Sequence changes in a nanobody against a Bdellovibrio MarR-type protein

The starting design was a nanobody of 119 residues, set against the strands and neighbouring loops of its target, an HTH marR-type domain-containing protein from Bdellovibrio. Every structure and outcome here was computed, and none was measured in an experiment.

The target sequence: MSNEIPESLRLFLRRNINSVSLLDVLFLLKRGAPQTWSPEELSVEMRTNKSYAASQLAELQALNLIHLDGTKYIYDPSPQDREMIEALESLYNSRRSTVINFIYSQPIDSIRDFADAFKIKKD

The starting nanobody, numbered sequentially rather than by an antibody scheme: QVQLQESGGGLVQAGGSLRLSCAASGITLRNNRIAWYRQTPGKQRERIAIIFIAGFISYVDSVKGRFTISRDDAKNTMYLQMNSLIPEDTAVYYCNLQKFSYGSSEEFWGRGTQVTVSS

Folding the sequences together gives this model.
Amino acid sequence: MSNEIPESLRLFLRRNINSVSLLDVLFLLKRGAPQTWSPEELSVEMRTNKSYAASQLAELQALNLIHLDGTKYIYDPSPQDREMIEALESLYNSRRSTVINFIYSQPIDSIRDFADAFKIKKD
Amino acid sequence: QVQLQESGGGLVQAGGSLRLSCAASGITLRNNRIAWYRQTPGKQRERIAIIFIAGFISYVDSVKGRFTISRDDAKNTMYLQMNSLIPEDTAVYYCNLQKFSYGSSEEFWGRGTQVTVSS
Repeated sequence: MSNEIPESLRLFLRRNINSVSLLDVLFLLKRGAPQTWSPEELSVEMRTNKSYAASQLAELQALNLIHLDGTKYIYDPSPQDREMIEALESLYNSRRSTVINFIYSQPIDSIRDFADAFKIKKD
Repeated sequence: QVQLQESGGGLVQAGGSLRLSCAASGITLRNNRIAWYRQTPGKQRERIAIIFIAGFISYVDSVKGRFTISRDDAKNTMYLQMNSLIPEDTAVYYCNLQKFSYGSSEEFWGRGTQVTVSS
């Protein structure tokens, strides 16, 4: 058997994580919990601009993986998502290239989904 | 049917204490985000204390050190212990539960209980 990512983690990644940057933000907030983060604080920590940091935080909130406490975000996913994130962090630390390659592999399913949506509109 | 029912409100003199209860039915408090809010006339409802899903607790500065949020999972009941009450604490107090799942969230509110602090 190869060093494949378990099916449940593959599904989690496809549904929730579209970039290594988003994953790195998620793990940063996880490791610092219950520390809260503003877009400005995150931008300083990750050495990026505030607008990009804000977009990453908003995306994680839309996935219900982090939530607002006042004006700042806290890592507080559901128990099921927490279990998946723990497993994913372990895999990311031990098999980093495997996870990165999965995130950035050409998404044949995404191309297929786009094509199917176009066909529906043509009908 | 999900229901949240507050109790324990009333009239109390400044410096006194009250304990509010919020009994839940049709949903469990464990593994959900639960909070106390309060509202004074003419102002927006304010979240004053929260237990996050993982159990982390946060308070607004105005109640920190005086109020304590807690949960009894066996009774499926949340509490707010309010000590050293001041007239500014006069408000309707609401319990709140938020349930998160993939792609959605649901929010539930109690009907509220009046707390009046006299000087």

In the binder's CDR2, Phe52 lay against the target's Asp69, Ile74 and Asp76. Ile53 and Ala54 made backbone hydrogen bonds to Asp76, and Phe56 covered target Ala33, Pro34 and Ile74. The binder's Ser58 and framework Arg47 both engaged Asp69, while CDR3 reached target Asn64, His67 and Arg15. Each mutant was built on the best design so far, which I'll call the parent sequence.

The first change was Y102Q, in CDR3, where the tyrosine had leaned on target Arg15 and hydrogen-bonded to it. The likely effect was that binding got neither stronger nor weaker. The nanobody took a different pose, with Gln102 bonding backbone to backbone with the target's own Arg47, so one arrangement may simply have replaced another. The parent sequence stayed.

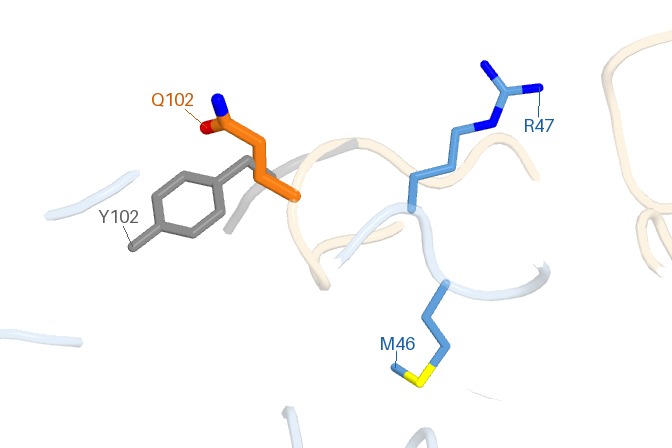
Y102Q with the old binder laid onto the new pose, showing the old side chain in gray, the new in orange, and target Met46 and Arg47 in blue. Only one of the repeated predictions is pictured each time, with dashes for its possible hydrogen bonds; a bond that most other predictions lack is treated as absent in the text.

Next door, S101G removed the side chain of a serine whose backbone bonded to target Asn64. The way I saw it, this was a predicted loss for binding. The mutant had no reliable pose to inspect, though a glycine here may have made the loop too loose.

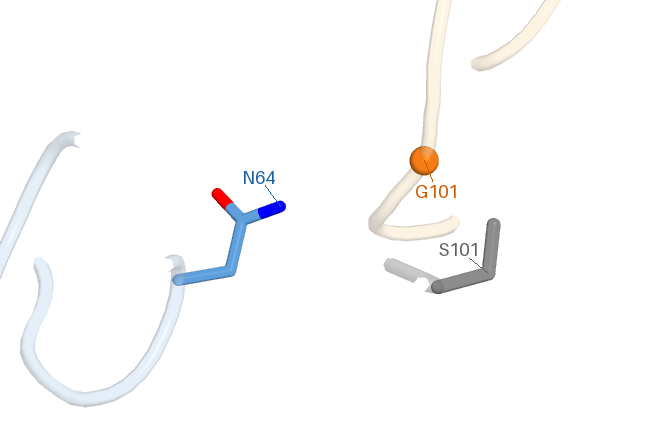
S101G laid onto the earlier pose, beside target Asn64.

F52Y added a hydroxyl to the CDR2 ring that rested on target Asp69, Ile74 and Asp76. With this change, the binder's engagement was predicted to be enhanced. Tyr52 kept the packing and hydrogen-bonded to Asp69, plausibly because a hydroxyl suits a neighbouring carboxylate. Binder Arg33 also gained a salt bridge to Asp76, and Ala54 settled against that aspartate, although Ser58 lost its bond to Asp69 and CDR3 gave up some packing. This mutant became the parent sequence.

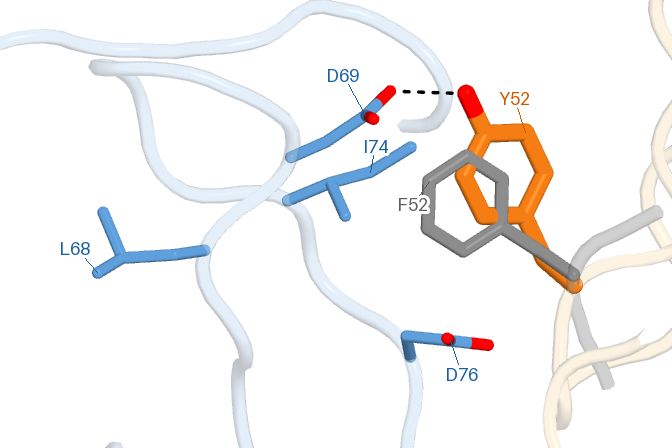
F52Y among target Leu68, Asp69, Ile74 and Asp76.

A54M lengthened the CDR2 alanine that touched target Asp76 and bonded to it through the backbone. Against the target, this mutant was predicted to perform far worse than the parent sequence. No dependable pose emerged. My inference was that the loop ran too close to the target to leave room for methionine.

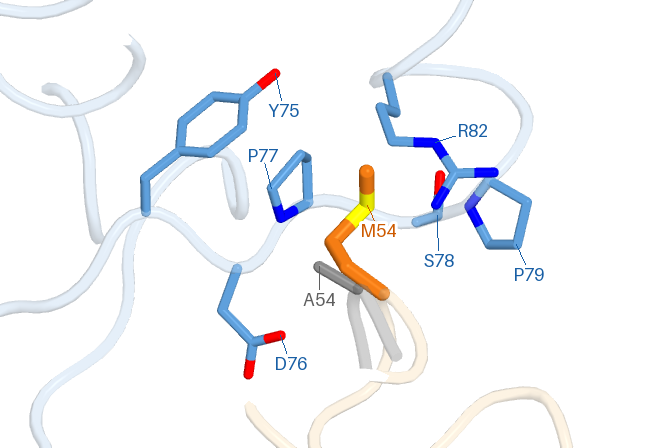
A54M laid onto the earlier pose, with target Tyr75 through Pro79 and Arg82.

Y52L put a branched aliphatic side chain in place of the ring that bonded to target Asp69 and lay across Ile74 and Asp76. For this mutant, expected binding was far weaker than the parent sequence's. It could not be placed with confidence, and leucine presumably supplied neither the flat surface nor the hydrogen bond that suited this patch.

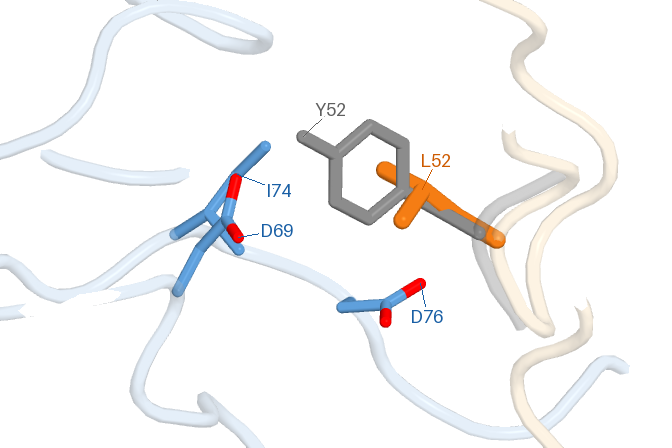
Y52L laid onto the earlier pose, with target Asp69, Ile74 and Asp76.

A54S/Y102G altered CDR2 and CDR3 together. Ala54 sat against target Asp76, and Tyr102 by now rested on target Ala62. The likely effect was that binding got much stronger. Ser54 kept the Asp76 contacts and added backbone hydrogen bonds to target Arg82 and Pro77, while the Gly102 backbone bonded to Asn64. Binder Asn31 let go of target Pro79, and Phe56 of target Ala33. Small residues may have let both backbones fit closely, but I couldn't credit either change alone. Both were carried forward alongside F52Y.

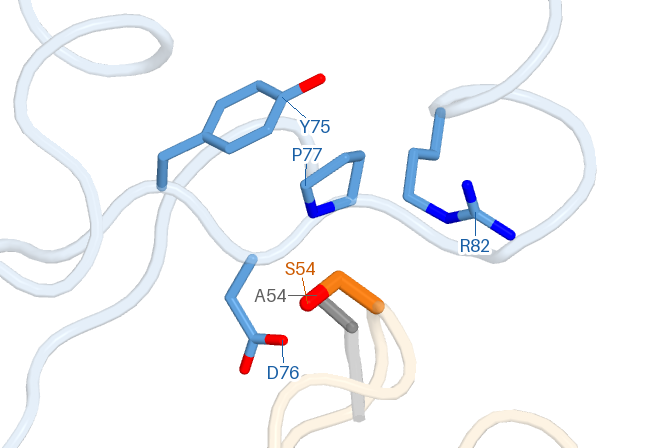
A54S with target Tyr75, Asp76, Pro77 and Arg82.

Then came R33T/G103P. In CDR1, Arg33 had a salt bridge with target Asp76 and a hydrogen bond to the backbone of Leu68, while Gly103 in CDR3 only grazed target Gln61. I read the prediction as a large loss for binding. Neither new residue held a lasting contact, the pose shifted, and Ser54 stopped packing against Asp76. Threonine's short reach or proline's rigidity could have been responsible.

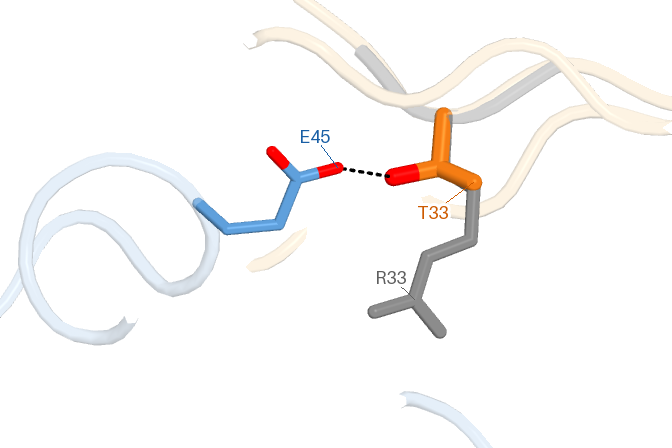
R33T with the old binder laid onto the new pose, showing target Glu45.

R33A/F56R trimmed that same arginine, the partner of target Leu68 and Asp76, and put a charge where Phe56 lay on target Pro34. With these changes, engagement was predicted to be severely impaired. There was no trustworthy pose. Alanine could not offer the arginine's polar bonds, and arginine probably suited the proline less well than a ring did, but the effects could not be separated.

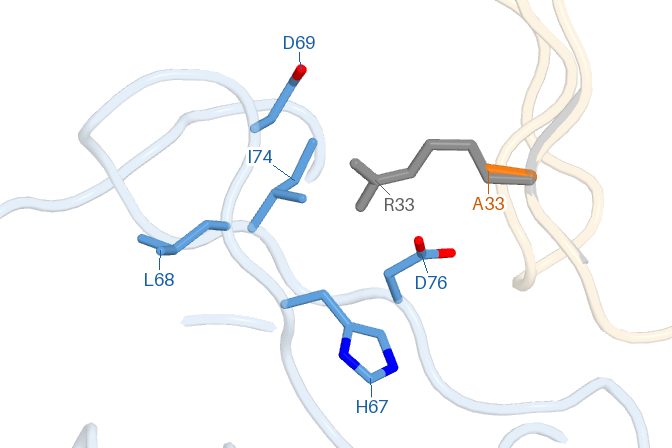
R33A laid onto the earlier pose, with target His67, Leu68, Asp69, Ile74 and Asp76.

R30S/Q98R took a positive charge from CDR1 and added one to CDR3, at positions with no consistent hold on the target. This mutant was predicted to perform worse than the parent sequence. Ser30 and Arg98 made no stable contact either, so the contacts did not explain the result.

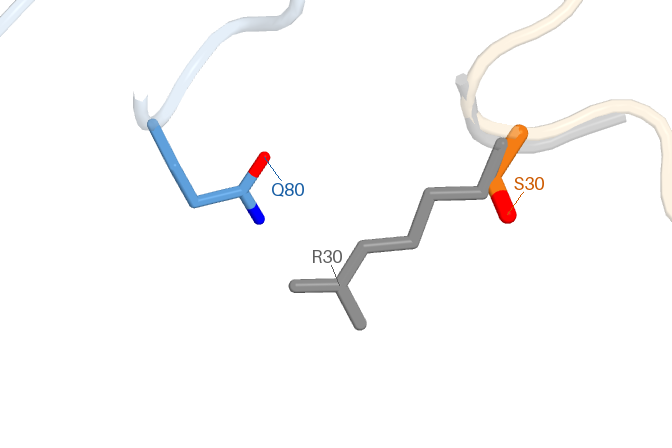
R30S with target Gln80.

F100V shrank the CDR3 side chain that lay against target His67. Here, expected binding was much weaker than the parent sequence's. No clear pose was found, and I suspected that valine was too short to replace an aromatic ring against the histidine.

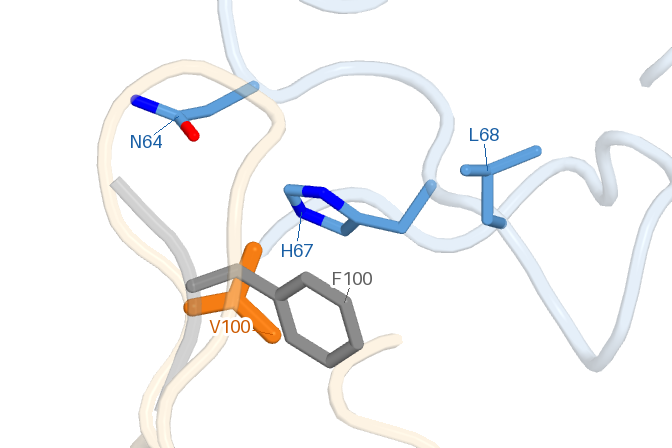
F100V laid onto the earlier pose, with target Asn64, His67 and Leu68.

F56I/G103H replaced both the ring on target Pro34 and the glycine that brushed target Gln61. The likely effect was that binding got weaker. The nanobody sat differently, with Ile56 against target Pro6, Leu9 and Leu91, and His103 just reaching Pro79. Isoleucine had found other hydrophobic partners, but either change might have unsettled the earlier fit.

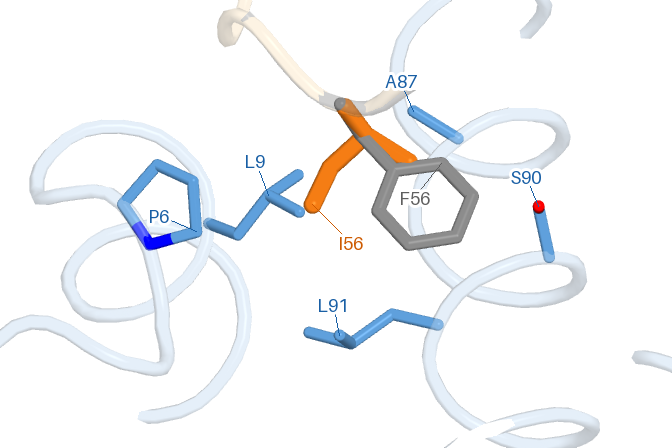
F56I with the old binder laid onto the new pose, showing target Pro6, Leu9 and Leu91.

I53F/F56Y enlarged two CDR2 residues. Ile53 had touched target Asp76 and bonded to it through the backbone, and Phe56 had covered Pro34. As I saw it, this was a large predicted loss for binding. Phe53 kept its bond and spread from Asp76 to Pro79, while Tyr56 met Pro34 and Ile74, and Ser58 regained Asp69. But the pose shifted: binder Arg33 traded target Leu68 for His67, and Ser54 lost its Asp76 packing and its Pro77 bond. The added bulk may have pushed the loop out of a more valuable fit.

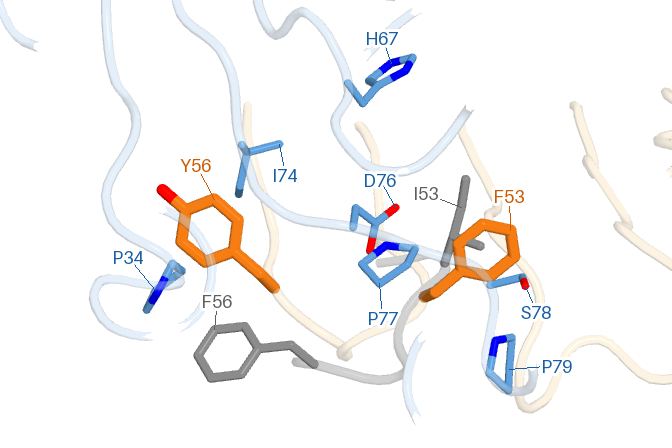
I53F/F56Y with target Pro34, His67, Ile74 and Asp76 through Pro79.

R33W/G103W put tryptophans in place of the arginine that held target Leu68 and Asp76 and the glycine near target Gln61. With this pair, the binder's engagement was predicted to be roughly preserved. Trp33 lay against His67 and Asp69 and hydrogen-bonded to Asp76, Trp103 met target Ala58 and Ala62, and Ser54 gained a bond to Asp76. Meanwhile Tyr52 came off Asp76, and the backbone bonds from Ser54 to Arg82 and Gly102 to Asn64 disappeared. Gains and losses seemed to cancel, and the parent sequence stayed.

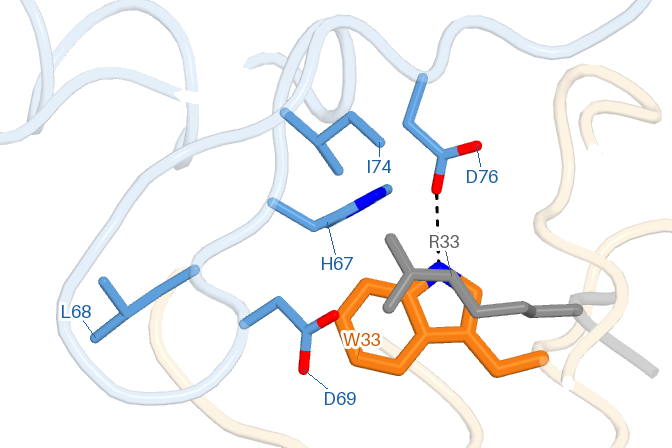
R33W with target His67, Leu68, Asp69, Ile74 and Asp76.

F56S, on its own, exchanged the ring on target Pro34 for a small polar side chain. Against the target, this mutant was predicted to perform far worse than the parent sequence. Ser56 found no lasting partner, which suggested that covering the proline's nonpolar ring mattered a good deal.

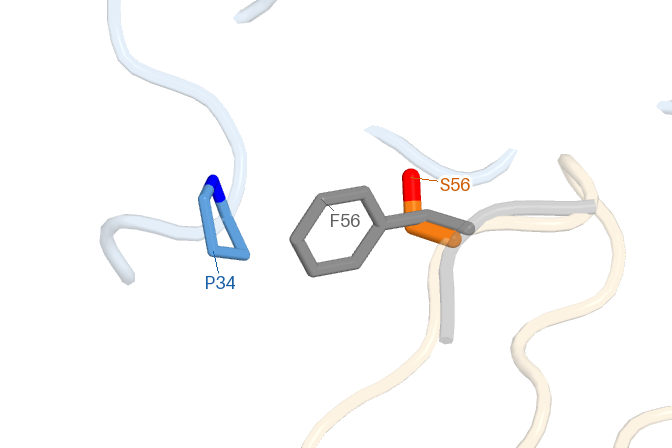
F56S beside target Pro34.

G102D gave an acidic side chain to the CDR3 glycine whose backbone bonded to target Asn64. Binding was expected to be far weaker than the parent sequence's. The pose was too uncertain to interpret. The loop may by then have depended on a backbone shape easiest for glycine, or the charge may have been unwelcome.

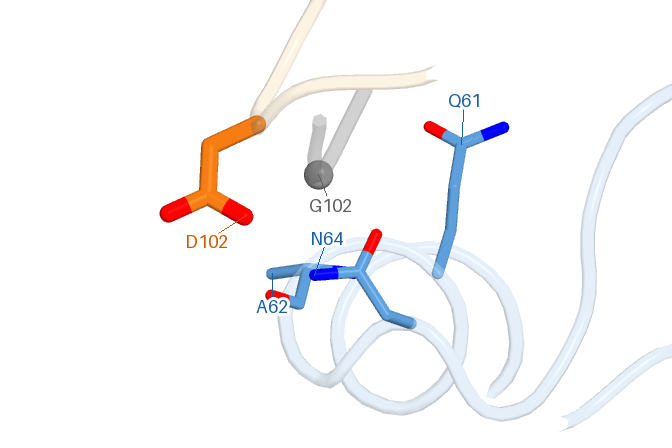
G102D laid onto the earlier pose, with target Gln61, Ala62 and Asn64.

S54L placed leucine where the CDR2 serine met target Asp76, Pro77 and Arg82. The likely effect was that binding got much weaker. No convincing pose appeared, just as with methionine at this position. Since alanine and serine had both fitted, crowding was the simplest inference.

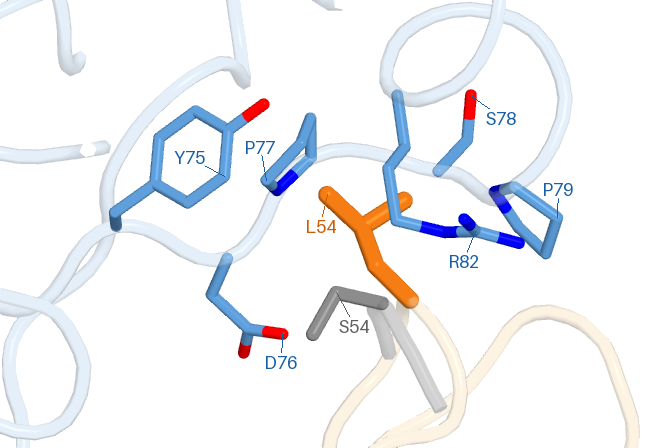
S54L laid onto the earlier pose, with target Tyr75 through Pro79 and Arg82.

The best design overall was therefore F52Y/A54S/Y102G. Its interface was confidently modelled, and its predicted binding was far better than the starting design's.

Its sequence: QVQLQESGGGLVQAGGSLRLSCAASGITLRNNRIAWYRQTPGKQRERIAIIYISGFISYVDSVKGRFTISRDDAKNTMYLQMNSLIPEDTAVYYCNLQKFSGGSSEEFWGRGTQVTVSS

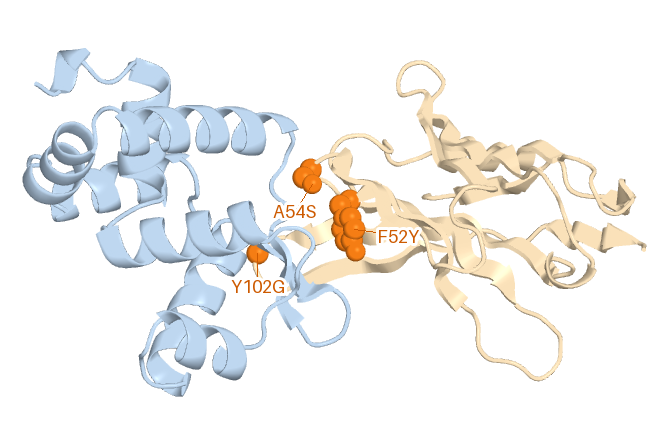
The whole final complex, with the target pale blue, the binder pale orange, and side chains that differ from the start as orange spheres.

So what did this target want from a binder? The predictions favored a hold centred on its Asp69 and Asp76. On the binder, that meant an aromatic ring at position 52, preferably tyrosine, with Arg47 pairing with Asp69 and Arg33 with Asp76. Position 33 seemed to need a long hydrogen-bond donor, since tryptophan was tolerated while threonine and alanine fared poorly, though each came with a second change. On either side, the predictions favored Phe56 against target Pro34 and Phe100 against target His67.

Where the binder's backbone made the bonds, they favored keeping Ile53 and Ser101, with a small residue at 54, best as serine together with glycine at 102. They argued against bulk at 54, aspartate at 102, and giving up the rings at 52, 56 or 100. Extra contact surface brought no predicted gain when it came at the cost of those close backbone bonds.